The target, a DUF3791 domain-containing protein from Bacillota: MNKKSEIVFMQVRLLRLASEEWHMPIQKVNILFDQYGILKFIEDCYDVFHMEGDYAVFDEIKTLLKNKGVDVSAEII

The starting binder, a nanobody (VHH): EVQLVESGGGVVQPGGSLRLSCVASRIRFDIGFMAWYRQTPGNQRDWLATILSSGREYYADSVKGRFTVSRDNAKNTVYLQMNSLRPEDTALYYCRDPYLGYWGQGTLVTVSS

The predicted pose of the binder on its target:
């Protein structure tokens, strides 16, 4: 399995995890992740992130979004 | 816009120590999510260490036990403590904010007898 496929699988897993945790349609999660470069973030950090569990990676994503001033509850509408 | 400035490089004898600093300005980051890389001429940048927002640290095998990454959030600064330096550690050292993709200008470390 090539590294590009492994990265895409992690990106998809994190999209679905965020959709589930935030009760947000996955299409909205994808728009949010694209707006803030989250898929690129996962790709750039994959060498570290593949050693973490998905929830720990999600915690990093949440921290990053908070640091950018993103209020996920406002995005749920 | 984000600016990263590395410092602390210099010339040191084998077995010596240096502490590199990476100061982030024009960014509000309570982020400790920073990474250190190094580069020798003609080669790709090699990852060395990462400190996550949680404080968890990861190291490349080549530096594990000799290098320590740390953070001072009050100063928006990440450090790389380098001990037991070897001639093969000679390189240009960079910090990077993986989210924003920014690189600093680098600080040169030369280990020679």
């Amino acid at each position: 399995m090539n590294k590009k496929s492994e990265i895409v699988f992690m990106q998809v897993r994190l999209l679905r995890l965020a959709s589930e945790e935030w009760h947000m349609p996955i299409q909205k999660v994808n728009i949010l992740f694209d707006q803030y470069g989250i898929l690129k973030f996962i790709e750039d950090c994959y060498d570290v992130f593949h050693m973490e569990g998905d929830y720990a990676v999600f915690d990093e994503i949440k921290t990053l979004l908070k640091n950018k001033g993103v209020d996920v509850s406002a995005e749920i509408i | 816009e984000v600016q990263l400035v590395e410092s602390g490089g210099g010339v040191v004898q084998p077995g010596g120590s240096l502490r590199l600093s990476c100061v982030a300005s024009r960014i509000r980051f309570d982020i400790g999510f920073m990474a250190w890389y190094r580069q020798t001429p003609g080669n790709q940048r090699d990852w060395l260490a990462t400190i996550l927002s949680s404080g968890r640290e990861y190291y490349a095998d080549s530096v594990k036990g000799r290098f320590t990454v740390s953070r001072d959030n009050a100063k928006n600064t990440v450090y790389l403590q380098m001990n037991s330096l070897r001639p093969e550690d000679t390189a240009l050292y960079y910090c990077r904010d993986p989210y924003l993709g920014y690189w600093g200008q680098g600080t040169l470390v030369t280990v020679s007898s």

The site is mostly helical. Target F41, C45, V48, F49, M51 and L64 offer nonpolar surface, alongside acidic D44, E60 and the loop residue E52, and polar T63 and N67. The nanobody meets it with all three binding loops (CDR1 to CDR3) and with framework residues W47 and T50.

The structures and binding changes described here are computational predictions, not observations. Numbering runs sequentially along each chain, and residues belong to the binder unless marked as the target's. Each trial mutates the best design so far, called the baseline, and is compared with it.

## Trial 1: I31V

Where I31V is made, the binder's predicted affinity climbs. In CDR1, I31 rests against target N67, whereas the shorter valine has no steady partner. Elsewhere, L52 reaches target V48, P98 eases off target C45, and Y99 trades target Y36 for a hydrogen bond to target E60 and contact with target T63. The benefit may come from this resettling. I31V joins the baseline.

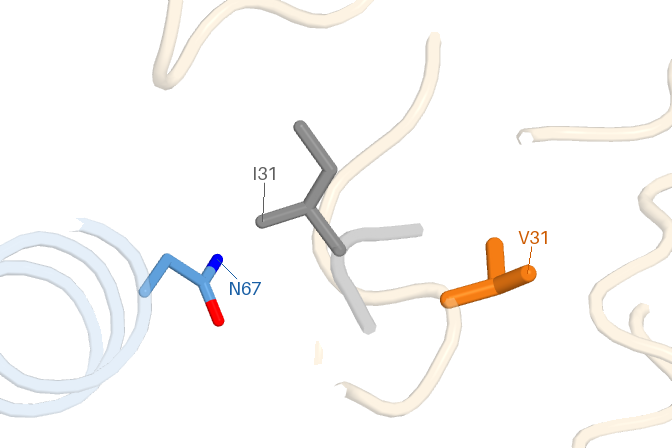
I31V beside target N67, with the old side chain gray, the new one orange and the target blue. The close-ups each come from a single predicted structure, whose polar contacts are dashed; the discussion ignores those that don't recur across predictions.

## Trial 2: Y58F

With Y58F, the modelled association seems to deteriorate. Both rings at this CDR2 position lie against target V48, M51 and E52, but phenylalanine lacks the hydroxyl that hydrogen-bonds to the glutamate. That bond is the likely loss, although L100 also leaves target K68. The baseline keeps tyrosine.

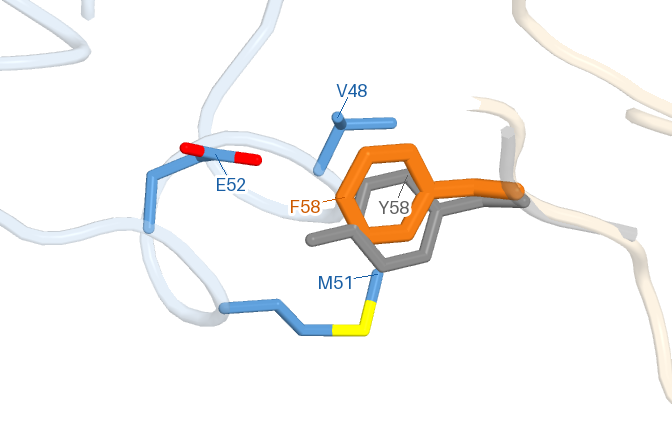
Y58F with target V48, M51 and E52.

## Trial 3: Y58H/P98N

For the Y58H/P98N variant, binding is predicted to improve. Histidine covers less surface than tyrosine, yet still touches target M51 and hydrogen-bonds to target E52. In CDR3, asparagine settles against target C45, which proline only grazes. Either mutation could be responsible, and both are carried forward.

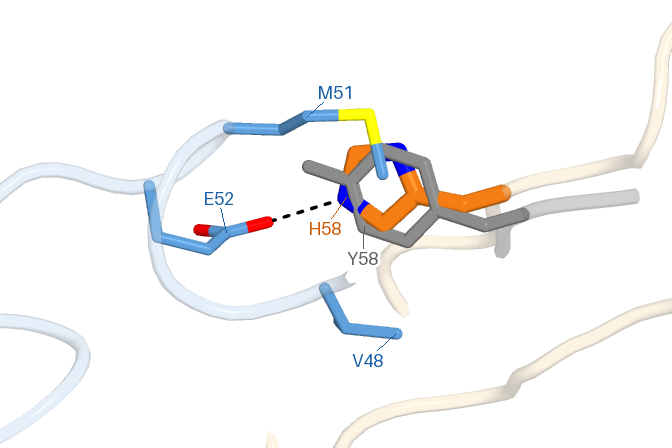
Y58H with target V48, M51 and E52.

## Trial 4: S53R/R56I

The binder with S53R/R56I is expected to bind far less avidly than the baseline. S53 makes hydrogen bonds to target E60, including one through its backbone, while arginine bonds to target T63 instead. Isoleucine cannot replace the salt bridge from R56 to target E52. CDR2 thus loosens its hold on both glutamates, which probably outweighs a salt bridge gained between R96 and target D44. Neither mutation is kept.

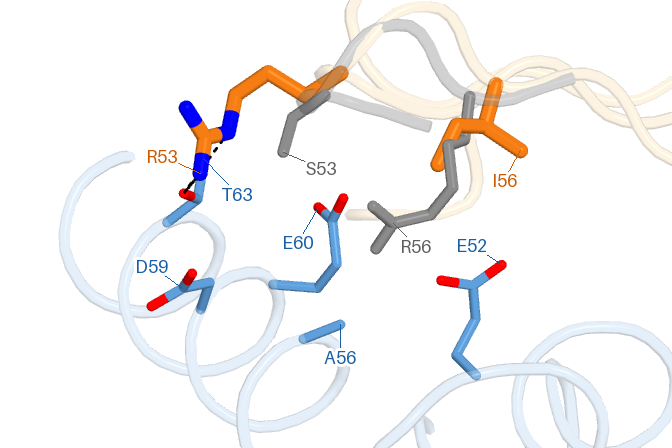
S53R/R56I with target E52, A56, D59, E60 and T63.

## Trial 5: F33M

Where F33M is made, computed affinity rises. This CDR1 residue sits on the nonpolar patch. Methionine retains the ring's contacts with target F41, C45, F49 and E60 and adds target V48, perhaps because a flexible chain follows the surface more closely. Meanwhile, L52 leaves target V48 and Y99 reaches target N67. F33M enters the baseline.

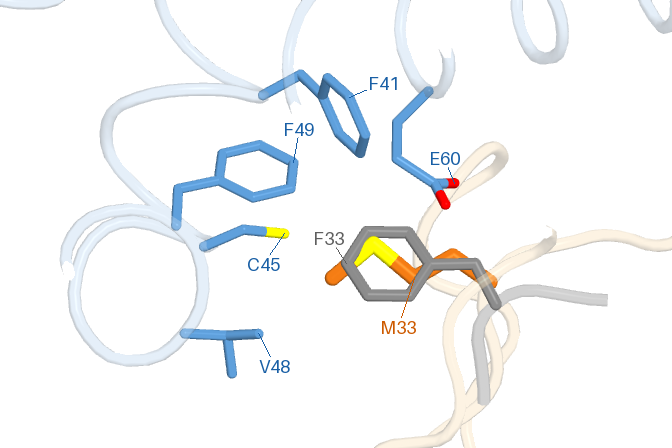
F33M with target F41, C45, V48, F49 and E60.

## Trial 6: D30V

With D30V, the predicted association seems to hold. Aspartate leans on target K66, whereas valine makes a backbone hydrogen bond to target N67, and R28 loses its contact there. These exchanges within CDR1 appear to balance, and the baseline stands.

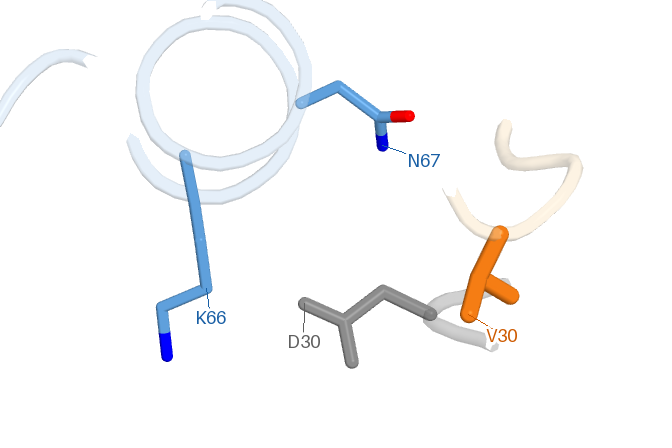
D30V with target K66 and N67.

## Trial 7: R28T/M33K

For the R28T/M33K variant, predicted binding deteriorates sharply. In the baseline, R28 lies along target K66 and N67, and M33 covers the nonpolar patch. The variant cannot be placed reliably on the target, so its contacts are unknown. Burying a lysine's charge would plausibly be costly, but this trial alone cannot separate the mutations. Both are dropped.

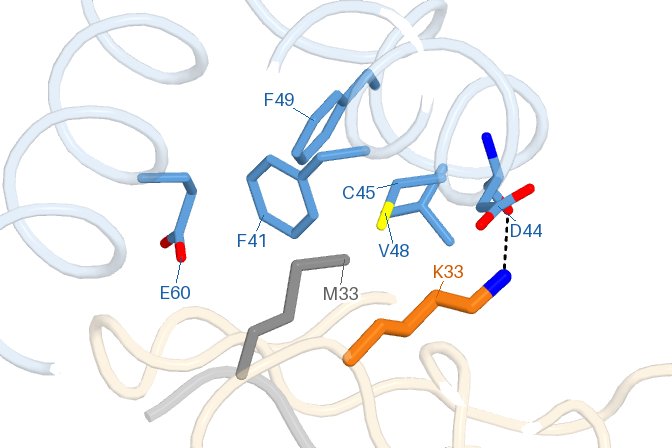
M33K with target F41, D44, C45, V48, F49 and E60.

## Trial 8: H58K/Y99L

The H58K/Y99L binder is predicted to bind much less avidly than the baseline. Lysine keeps histidine's contacts with target V48 and M51 and forms a salt bridge to target E52. In CDR3, however, tyrosine spans target F41, T63, L64 and N67 and bonds to target E60, while leucine reaches only target L64. The missing ring is the likelier cause, though it is not tested alone. The baseline is unchanged.

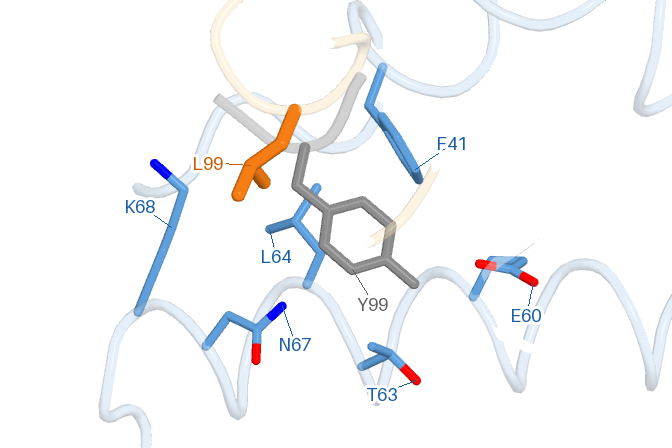
Y99L with target F41, E60, T63, L64, N67 and K68.

## Trial 9: H58F

Where H58F is made, modelled affinity falls. Phenylalanine lies against target V48, M51 and E52 but cannot supply histidine's hydrogen bond to the glutamate. This echoes trial 2 and suggests that position 58 needs a polar group as well as packing. Histidine stays.

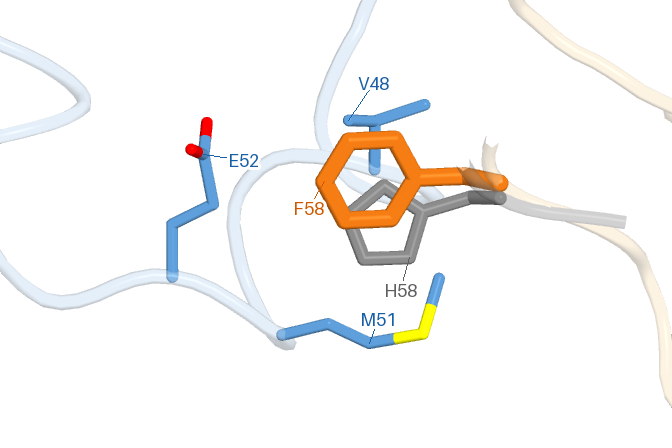
H58F with target V48, M51 and E52.

## Trial 10: V31N

With V31N, the computed association seems unchanged. Valine only brushes target T63 and N67, and asparagine only target T63, while R28 slips off target N67. With so little of residue 31 engaged, its polarity probably matters little. Valine stays.

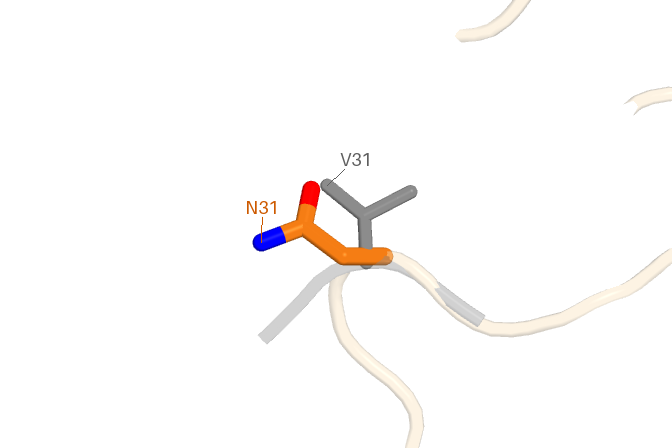
V31N, with no target residue near enough to be drawn.

## Trial 11: R28K/L52R

For the R28K/L52R variant, binding is expected to deteriorate greatly. Lysine loses R28's contacts with target K66 and N67. In CDR2, L52 rests against target E52 and E60, and arginine forms salt bridges with both. That looks attractive, but S53 loses its backbone bond to target E60, and R56 no longer packs against target E52. The longer side chain may disturb its neighbours, and salt bridges must also repay the cost of stripping water from their charges. Neither mutation is kept.

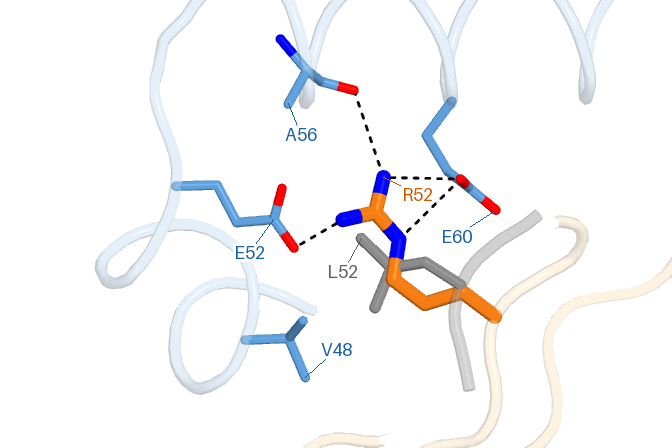
L52R with target V48, E52, A56 and E60.

## Trial 12: L52K/R56N

The binder with L52K/R56N is expected to bind less avidly than the baseline. Lysine also bridges target E52 and E60, and again S53 loses its backbone bond. Asparagine gives up R56's salt bridge to target E52 and finds no steady partner. New charge pairs seem a poor substitute for the existing CDR2 arrangement, which the baseline retains.

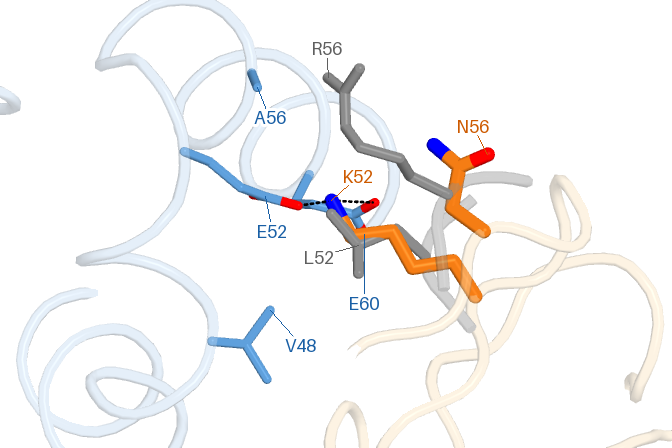
L52K/R56N with target V48, E52, A56 and E60.

## Trial 13: M33I/T50W

Where M33I/T50W is introduced, predicted affinity drops steeply. Isoleucine loses methionine's reach to target F41 and E60. In the framework, T50 touches only target V48, while tryptophan spreads over target D47, V48 and M51. The binder shifts, taking W47 and H58 off target V48 and N98 off target C45. The bulky ring may force this movement, though the branched isoleucine could contribute. Both are discarded.

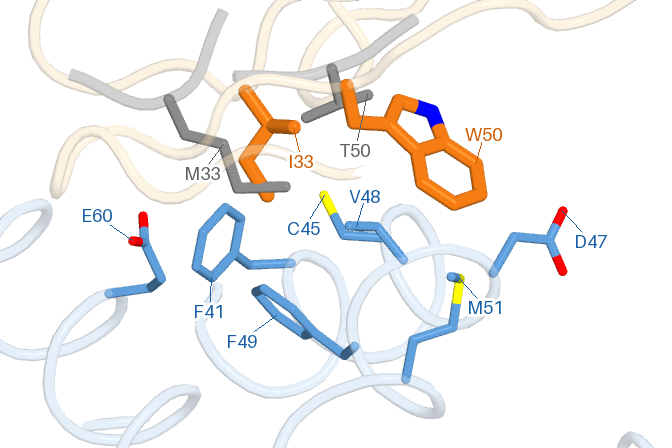
M33I/T50W with target F41, C45, D47, V48, F49, M51 and E60.

## Trial 14: R28T

With R28T, the modelled association appears to hold. Arginine packs against target K66 and N67 and bonds to the lysine's backbone, but also brings two positive charges together. Threonine sheds both the contacts and the repulsion, merely grazing target N67, to which D30 gains a backbone bond. The baseline stands. Because R28T alone is about neutral, M33K is the probable cause of the loss in trial 7.

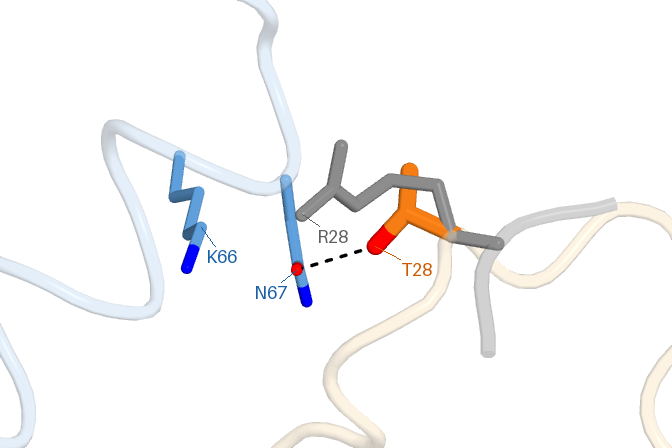
R28T with target K66 and N67.

## Trial 15: G32S/Y99F

For the G32S/Y99F variant, predicted binding improves. Phenylalanine keeps tyrosine's contacts with target F41, T63, L64 and N67 while giving up the hydrogen bond to target E60, so the hydroxyl seems dispensable here. In CDR1, glycine skims target N67 and serine has no steady contact. New backbone bonds join V31 to target N67 and S54 to target E60, and either mutation might encourage them. Both join the baseline.

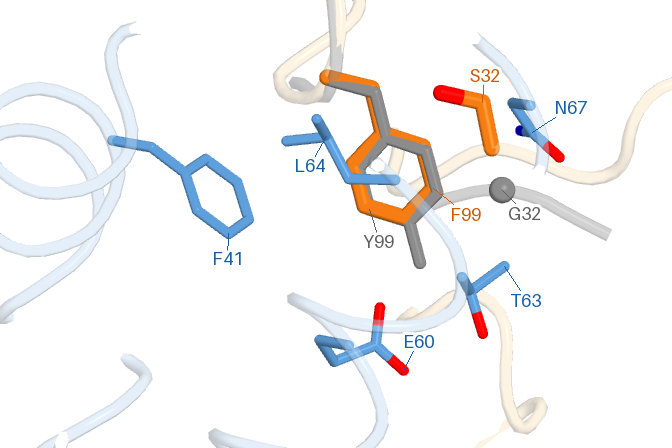
G32S/Y99F with target F41, E60, T63, L64 and N67.

## Trial 16: L100R

The L100R binder is predicted to bind about as avidly as the baseline. Leucine hardly reaches target K68, and arginine only skims target N67, while S53 gains contact with target T63. This CDR3 position appears peripheral enough to tolerate a charge. Leucine stays.

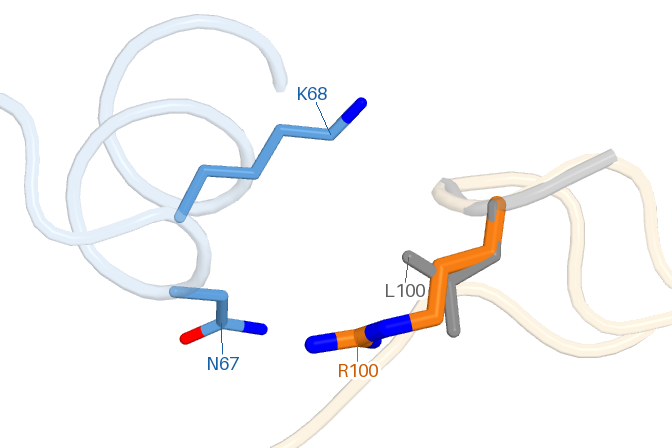
L100R with target N67 and K68.

## Trial 17: L52Y/N98I

Where L52Y/N98I is introduced, computed affinity plunges. In the baseline, L52 lies against target E52 and E60, and N98 against target C45. No dependable arrangement emerges for the variant, so contacts cannot explain the result. Tyrosine might crowd CDR2, or isoleucine might reshape CDR3. Neither is kept.

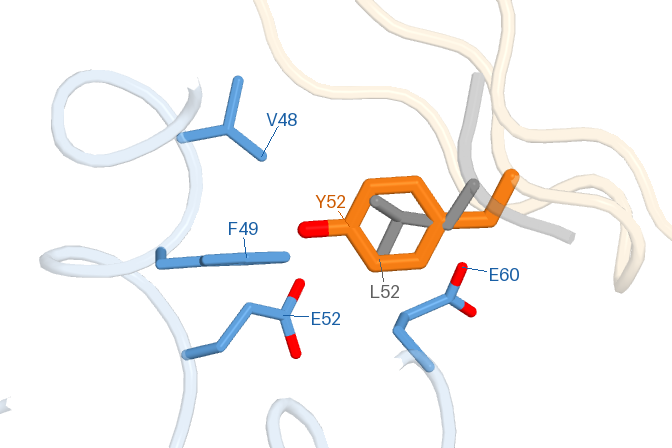
L52Y, overlaid on the baseline's pose, with target V48, F49, E52 and E60.

## Trial 18: M33V/S53T

With M33V/S53T, the predicted association seems to deteriorate severely. Methionine covers target F41, C45, V48 and F49, but valine reaches only the first, and CDR1 also loses contacts with target N67. Threonine preserves serine's hydrogen bonds to target E60 and adds packing on target E60 and T63. The uncovered nonpolar patch is therefore the more plausible cause, although the mutations are not separated. The baseline stands.

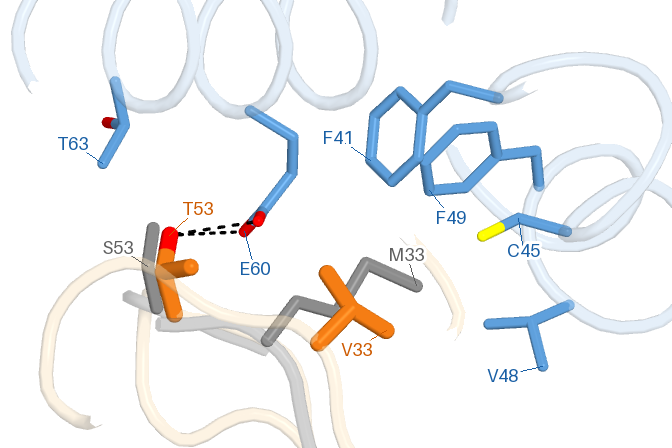
M33V/S53T with target F41, C45, V48, F49, E60 and T63.

## Trial 19: L52F/F99R

For the L52F/F99R variant, binding is predicted to weaken drastically. A rigid ring replaces the leucine beside target E52 and E60, and a charged chain replaces the ring on target F41, T63, L64 and N67. Either could be disruptive, but the variant's placement is too uncertain to tell. Both are dropped.

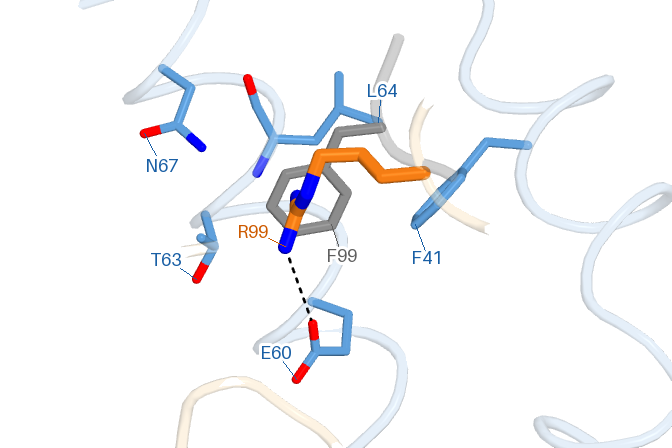
F99R with target F41, E60, T63, L64 and N67.

## The resulting design

The best design carries I31V/G32S/F33M/Y58H/P98N/Y99F. It is predicted to bind far better than the starting nanobody, and its interface is modelled with confidence.

Its sequence: EVQLVESGGGVVQPGGSLRLSCVASRIRFDVSMMAWYRQTPGNQRDWLATILSSGREHYADSVKGRFTVSRDNAKNTVYLQMNSLRPEDTALYYCRDNFLGYWGQGTLVTVSS

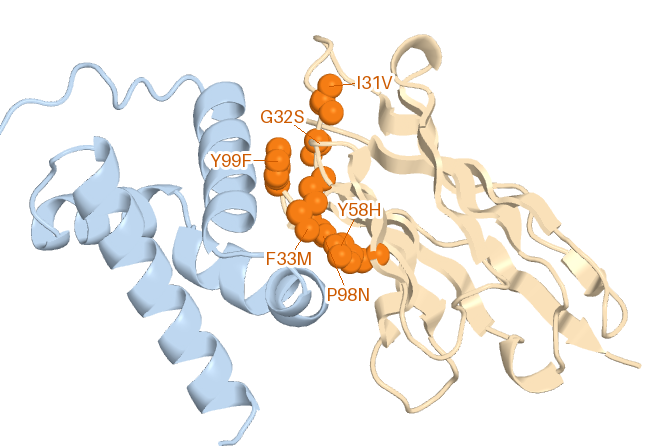
The whole final complex, with the target pale blue, the binder pale orange and the side chains that differ from the start as orange spheres.

## What this target wants

The predictions favor broad coverage of the nonpolar surface. At binder position 33, that means a long, flexible, uncharged methionine across target F41, C45, V48 and F49. At 99, it means an aromatic ring against target F41, T63, L64 and N67. W47 and T50 support these on target V48, and N98 on target C45.

They also favor well-placed polar partners for the acids: a small hydrogen-bonding residue at 53 for target E60, arginine at 56 and a hydrogen-bonding ring such as histidine at 58 for target E52, with leucine retained at 52. R96, which is never varied, pairs with target D44. Positions 28, 30 and 100 tolerate the substitutions tried singly, and 31 does about equally well with valine or asparagine.

The clearest things to avoid are phenylalanine at 58 and lysine at 33. Predicted binding also suffers in designs with isoleucine or valine at 33, tryptophan at 50, a positive or aromatic residue at 52, no arginine at 56, or no ring at 99, although each of these comes paired with another mutation. Added salt bridges or bulk bring no predicted gain here when the established contacts are lost alongside them.